# A nanobody against the ribonuclease VapC

The target is the bacterial ribonuclease VapC.

Target sequence: MILVDSSVWIDYFRSADTPQVALLDSLFGRSPIAVGDLIAAEVLQGIRDDREYKLVKKTLEAFDHIDLAGYALAVRASENYRALRAKGVTIRKTIDTLIATRCIEDDLTLLHADRDFHPFTEYLGLKVAYSET

Starting nanobody, numbered sequentially along its chain: QVQLQESGGGLVQAGGSLRLSCAASGRTDSITLVAWFRQTPGKEREFVAAIFWKNGYALYADSVKGRLTISRGNAKNTVSLQMNVLKPDDTAVYYCAALALEDDKTQVYWGQGTQVTVSS

Here is the predicted structure of the unmutated complex.
């Protein structure tokens, strides 16, 4: 199962020409795609137009949903944050720690376009979707 | 600019079938997905189905699953909505919509609609 970060969803709906958008496009119908609850919030809150909002919301509703909010995961995410800080890395956004921790615990692969995830892959075993042959 | 034109609406008996088409023109390379909505008088437009433009992956409202099929059409830059086992409740104006990029902003473009009437 692939969890897709908000950065890739936003780029996808904007038809951006990026490797991550091309990879997401290739995964539909071939791999289970998931939307995190907080990821959906980030994508939808950025939409000003009501018609666009309704269309994107309905689109996201059709994928598998994963909870990124919750006390137990928040505690585990804080532990991962602290482990990275001990390696000299400070993660700027709490949502990134929650996303990465859910993926590590549930053995999910993350599709992202945000270098802030690199330390989770390097030190904590986060799996990342790549366009590899 | 993306322009959309629906066709294929009409009158059909309950239990019958109808095939709607949505033809896209203009800057079709900027389209991300195409959707069908429907509207009855006095109500807001209701989502029916969507298809991702490049890969053909389809999404459906729960109310239409198993009866309606969205696909890329045979003609270039078209999307089809195959409607089977039609019910009087399916009577509506059917609109296609496209999510597309214009000048670094996403836009939603609408067709003019095609009437579907299902008689009991």
């Amino acid at each position: 199962m692939i969890l897709v970060d908000s950065s890739v969803w936003i780029d996808y709906f904007r038809s951006a020409d990026t490797p991550q958008v091309a990879l997401l496009d290739s995964l539909f119908g071939r791999s289970p795609i998931a939307v995190g609850d907080l990821i959906a919030a980030e994508v939808l809150q950025g939409i000003r137009d009501d018609r666009e909002y309704k269309l994107v919301k309905k689109t996201l509703e059709a994928f598998d949903h994963i909870d990124l909010a919750g006390y137990a995961l928040a505690v585990r995410a804080s532990e991962n944050y602290r482990a990275l800080r001990a390696k000299g890395v400070t993660i700027r956004k709490t949502i990134d720690t929650l996303i990465a921790t859910r993926c590590i615990e549930d053995d999910l692969t993350l599709l992202h376009a945000d270098r802030d995830f690199h330390p989770f892959t390097e030190y904590l075993g986060l799996k990342v979707a790549y366009s590899e042959t | 600019q993306v322009q959309l034109q629906e066709s294929g609406g009409g009158l059909v008996q309950a239990g019958g079938s109808l095939r709607l088409s949505c033809a896209a023109s203009g800057r079709t390379d900027s389209i991300t997905l195409v959707a069908w909505f429907r509207q009855t008088p006095g109500k807001e437009r209701e989502f029916v189905a969507a298809i991702f433009w490049k890969n053909g992956y389809a999404l459906y409202a729960d109310s239409v699953k198993g009866r309606l099929t969205i696909s890329r059409g045979n003609a270039k830059n078209t999307v089809s909505l195959q409607m089977n086992v039609l019910k009087p409740d399916d009577t509506a104006v059917y609109y296609c919509a496209a999510l597309a990029l214009e000048d670094d902003k996403t836009q939603v473009y609408w067709g003019q609609g095609t009437q579907v009437t299902v008689s009991s």

All structures and binding effects described here are computed predictions, and none has been measured.

## The three binding loops

The first candidate, I31L/F52L/L99N, is predicted to weaken binding greatly and yields no reliable pose. In the starting binder, I31 in CDR1 only grazes target S15, F52 in CDR2 lies against target Y12, F28, T59 and F63, and L99 in CDR3 meets target F13 and E52. A polar asparagine may be a poor partner for F13, but its effect cannot be separated from the others. The starting design remains the template, the best design so far and the basis for the next candidate.

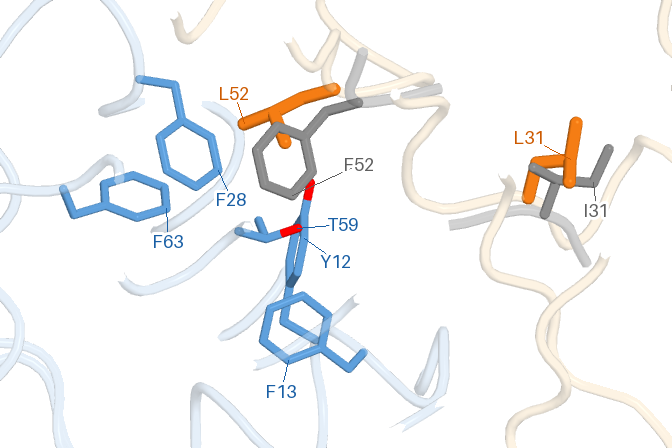
F52L and I31L near target Y12, F13, F28, T59 and F63, with old side chains gray, new ones orange and target residues blue. The close-ups each come from a single predicted structure, whose polar contacts are dashed; the discussion ignores those that don't recur across predictions.

With T32I/F52L/T106N, the modelled interface improves. In CDR1, I32 gives up threonine's hydrogen bonds to target S15 and the F13 backbone, along with its Y12 contact, but still rests on F13. The smaller L52 retains only target F28. In CDR3, N106 keeps threonine's contact with target E52 and adds hydrogen bonds to that residue and the F13 backbone.

The binder's hydrogen bond to F13 thus passes from one loop to another, which may let position 32 be purely hydrophobic. Elsewhere, a salt bridge between binder E44 and target K54 disappears. No single change can be credited, and all three enter the template.

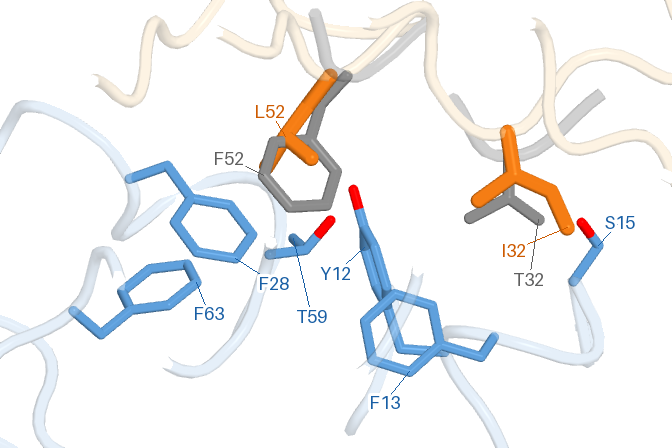
F52L and T32I beside target Y12, F13, S15, F28, T59 and F63.

K54V/Y57F/L59I, all in CDR2, makes the modelled interface deteriorate sharply. Valine cannot keep the salt bridge from binder K54 to target D25. F57 adds target F63 to the tyrosine's contacts with F28 and G29, while I59 trades F63 for target T59. The lost charge pair or isoleucine's different branching could be responsible, and the template stands.

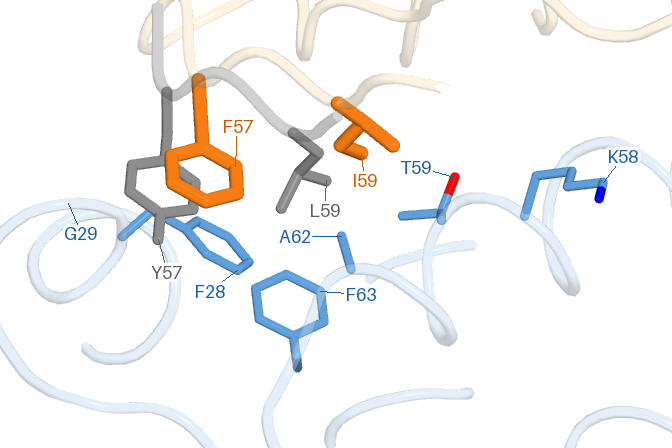
Y57F and L59I with target F28, G29, T59, A62 and F63.

## The target's R14 and F28 regions

L101R, in CDR3, is predicted to strengthen binding. Leucine only brushes target R14 and S15, whereas arginine lies against both and donates a hydrogen bond to the R14 backbone. Binder L99 also gains contact with target F13. The new bond and packing apparently outweigh the repulsion between two nearby arginines: a target residue offers its backbone and hydrocarbon stem as well as its charge. R101 joins the template.

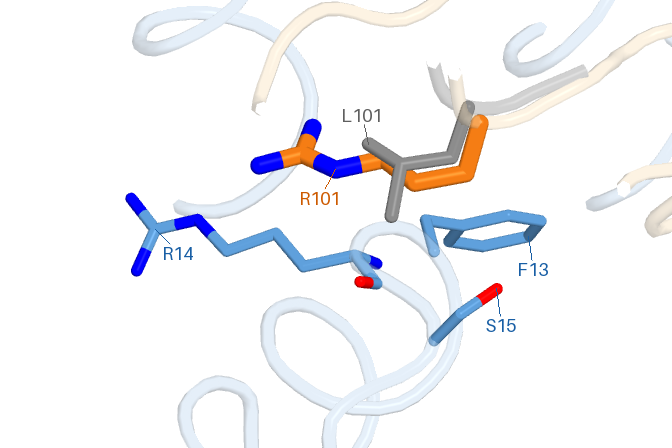
L101R next to target F13, R14 and S15.

For N55S/G56R/D104G, the prediction is stronger binding. In CDR2, S55 stays against target F28 but lacks asparagine's hydrogen bond to the target D25 backbone. Binder positions 56 in CDR2 and 104 in CDR3 have no persistent target contact before or after. Binder I32 picks up target Y12, but the contacts do not clearly explain the gain. All three changes are carried forward.

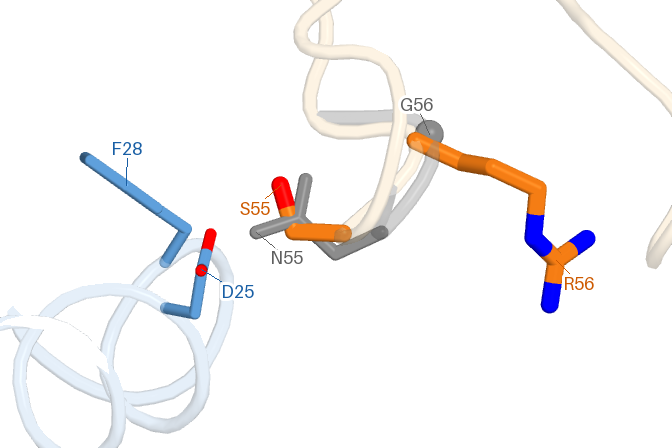
N55S and G56R with target D25 and F28.

## The target's aromatic surface

L33W/L52F/Y57F is predicted to weaken binding substantially. In CDR1, W33 adds target F13 and V56 to leucine's contacts with L55 and T59. F52 spreads from target F28 onto Y12, T59 and F63, and F57 also reaches F63, while binder L99 loses target F13. Larger rings at 33 and 52 may crowd their neighbours, so touching more of the target need not mean fitting it better. None of the changes is kept.

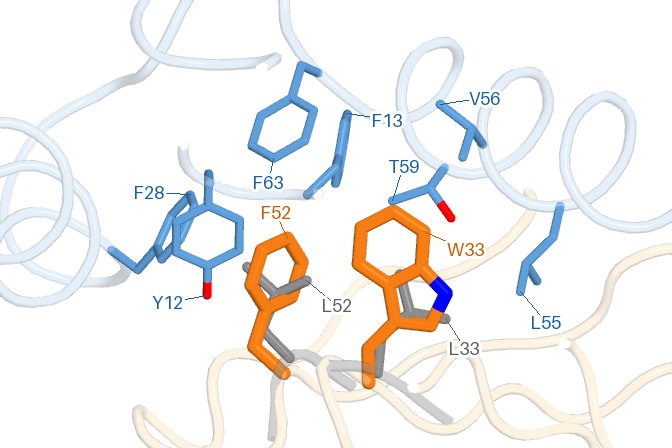
L52F and L33W among target Y12, F13, F28, L55, V56, T59 and F63.

The modelled interface deteriorates severely with L52R/S55V/L59M. R52 leaves target F28 to contact Y12 and hydrogen-bond to its backbone, and V55 leaves F28 for a glancing contact with target D25. M59 shifts off target A62 onto Y12, F28 and T59 while keeping F63. Binder Y57 loses both F28 and G29, which suggests that CDR2 is no longer seated as before. The template is retained.

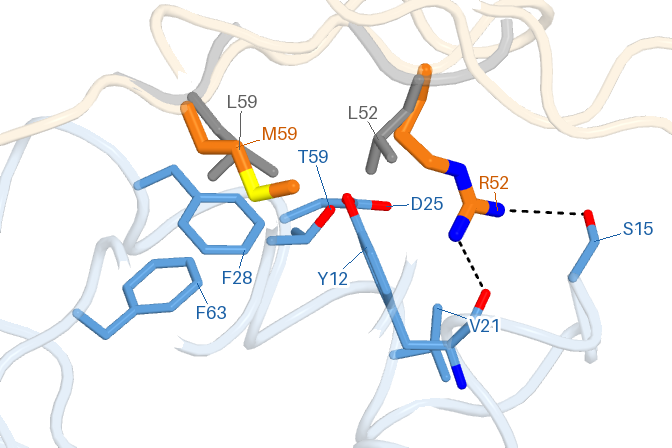
L52R and L59M near target Y12, D25, F28, T59 and F63, with the old binder laid onto the new pose.

I32F/L99I/R101K brings a large predicted weakening of binding. F32 keeps target F13 but loses Y12, and I99 moves from F13 to target L55. K101 preserves the hydrogen bond to the target R14 backbone without arginine's packing against R14 and S15. Together these losses plausibly loosen the hold on the target's Y12 to S15 stretch, and the changes are dropped.

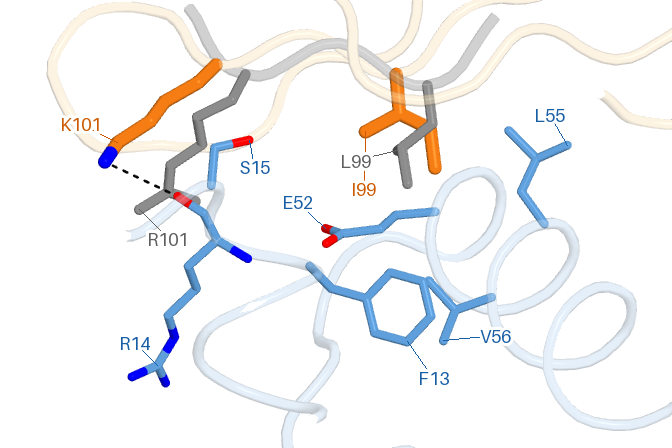
R101K and L99I with target F13, R14, S15, E52 and L55.

With K54M/Y57M/L59I, predicted binding weakens. Binder K54 by now scarcely reaches target D25, and methionine does the same. M57 keeps target F28 but exchanges G29 for F63, and I59 again swaps F63 for target T59. Binder L33 loses T59, and L99 slips from target F13 to E52. A flexible chain may cover the surface at G29 less well than a flat ring, though that change is not isolated. The template stays as it is.

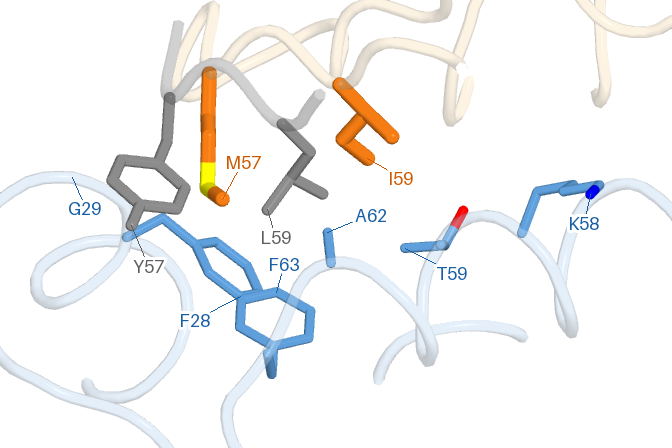
Y57M and L59I beside target F28, G29, T59, A62 and F63.

## Around target F13 and E52

Y57D/L99W/R101Q is predicted to weaken binding heavily and is set aside. The complex is too uncertain for new contacts to be assigned. The changes put a charge where binder Y57 covers target F28, a bulky ring where L99 meets target F13, and a shorter side chain where R101 reaches target R14. Any of these might be costly.

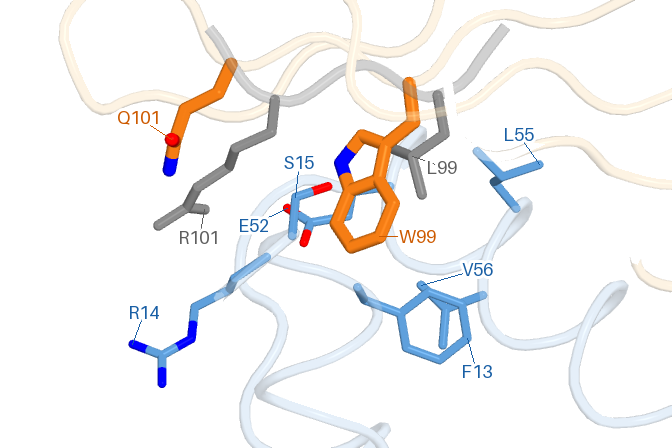
L99W and R101Q near target F13, R14, S15, E52 and L55.

Under I32F/S55G/N106H, the modelled interface deteriorates greatly, with no dependable pose. Glycine removes the side chain beside target F28, and phenylalanine adds bulk near target Y12 and F13. Histidine may be unable to reproduce asparagine's hydrogen bonds to target E52 and the F13 backbone. These remain conjectures, and the template holds.

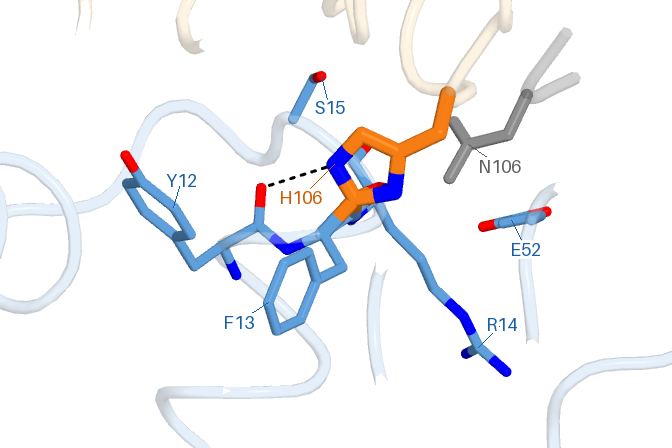
N106H with target Y12, F13, R14, S15 and E52.

## CDR2 and its neighbours

L52Q is predicted to weaken binding by a wide margin. Glutamine keeps leucine's contact with target F28 and adds Y12, while binder L99 gains target L55, so lost contacts are not the explanation. A likelier cause is the cost of taking a polar amide out of water and placing it among aromatic rings with no hydrogen bond to the target in return. L52 stays in the template.

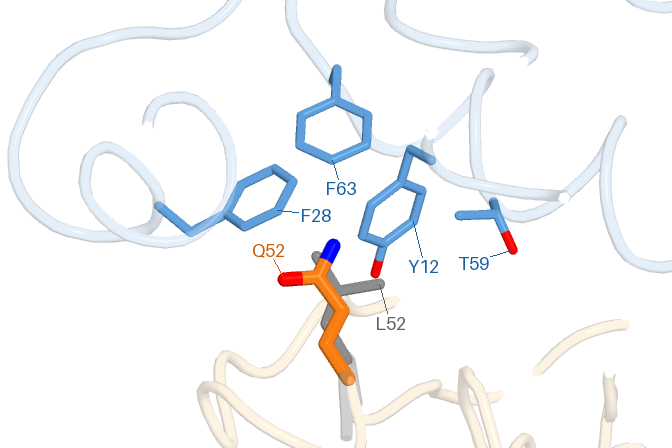
L52Q among target Y12, F28, T59 and F63.

With L52F/L59F/R101K, the modelled interface deteriorates steeply. F52 again extends over target Y12, F28, T59 and F63, while F59 exchanges F63 for T59 and binder L33 loses T59. K101 holds target R14 but lets go of S15. The two new rings may compete for the same surface, and the shorter lysine may also contribute. The candidate is discarded.

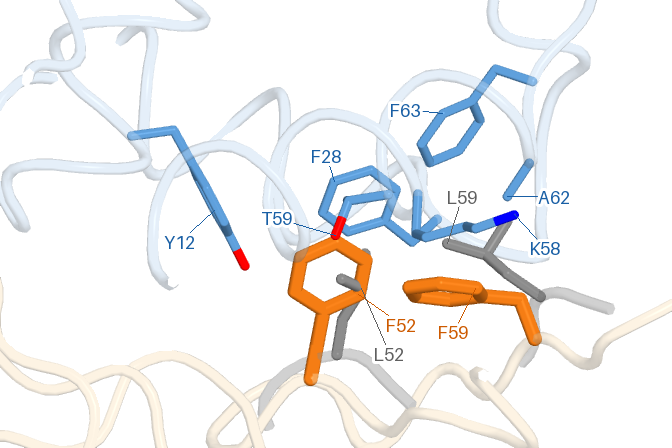
L52F and L59F with target Y12, F28, T59, A62 and F63.

S55T/L59Q/V108I is expected to weaken binding greatly and is not adopted. No trustworthy pose emerges. In the template, S55 touches target F28, L59 covers target A62 and F63, and V108 in CDR3 sits against target R51, E52 and L55. Polarity at binder position 59 could be harmful, as could the extra bulk at 55 or 108.

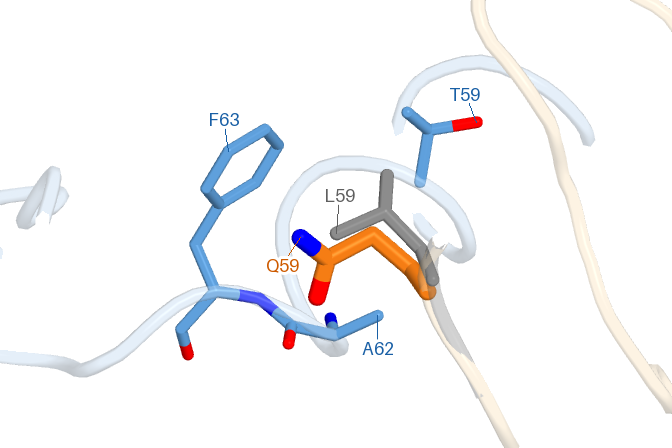
L59Q near target T59, A62 and F63, with the variant laid onto the earlier design's pose.

For S55R/Y57F/N106Y, predicted binding is far weaker, and the binder cannot be placed with confidence. Arginine and tyrosine are much larger than the residues they replace beside target F28 and at target F13 and E52, respectively, while F57 loses a hydroxyl. Crowding or loss of the N106 hydrogen bonds is a possible cause. The template is unchanged.

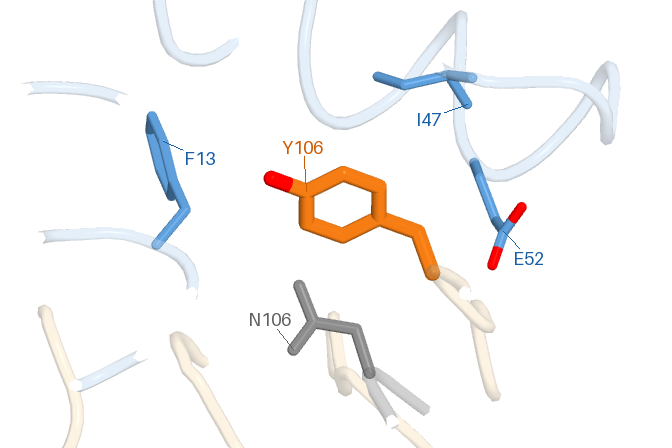
N106Y beside target F13, I47 and E52.

L59S makes the modelled interface deteriorate. Leucine rests on target A62 and F63, whereas serine barely reaches A62. The effects spread: binder I32 loses target Y12, L33 loses target T59, and L99 moves from target F13 to E52. Binder Y57 picks up F63, apparently without making up the loss. Leucine probably both fills this spot and helps seat the other loops, and it is retained.

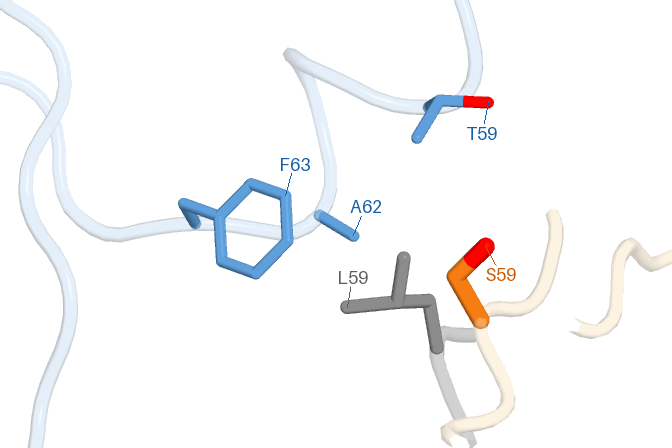
L59S with target T59, A62 and F63.

## The whole interface

The best design is the fifth candidate, which carries T32I/F52L/N55S/G56R/L101R/D104G/T106N relative to the start. It is predicted to bind far more strongly than the starting nanobody, and its interface is modelled with confidence.

Final sequence: QVQLQESGGGLVQAGGSLRLSCAASGRTDSIILVAWFRQTPGKEREFVAAILWKSRYALYADSVKGRLTISRGNAKNTVSLQMNVLKPDDTAVYYCAALAREDGKNQVYWGQGTQVTVSS

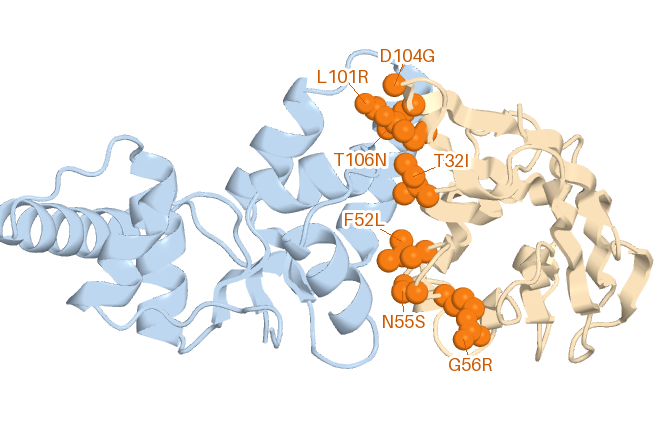
The final complex, with the target pale blue, the binder pale orange and side chains that differ from the start as orange spheres.

The predictions favor medium-sized aliphatic side chains across the target's hydrophobic surface: binder I32 on Y12 and F13, L33 on L55 and T59, L52 on F28, L59 on A62 and F63, and L99 on F13. Single changes directly support the leucines at 52 and 59. Binder Y57 and the small S55 complete the cover of target F28, while framework F37 and F47 rest on target L55 and K58, and binder V108 lies against target R51, E52 and L55.

They also favor polar side chains that reach the target's backbone. Binder R101 bonds to R14 and is supported by a change made alone. Binder N106 links F13 with E52, though its support comes only from combined changes.

The clearest things to avoid, on these predictions, are polar replacements at binder positions 52 and 59. Larger rings at 32, 33, 52, 59, 99 or 106 and shorter replacements for R101 also accompany weaker predicted binding, although always alongside other changes.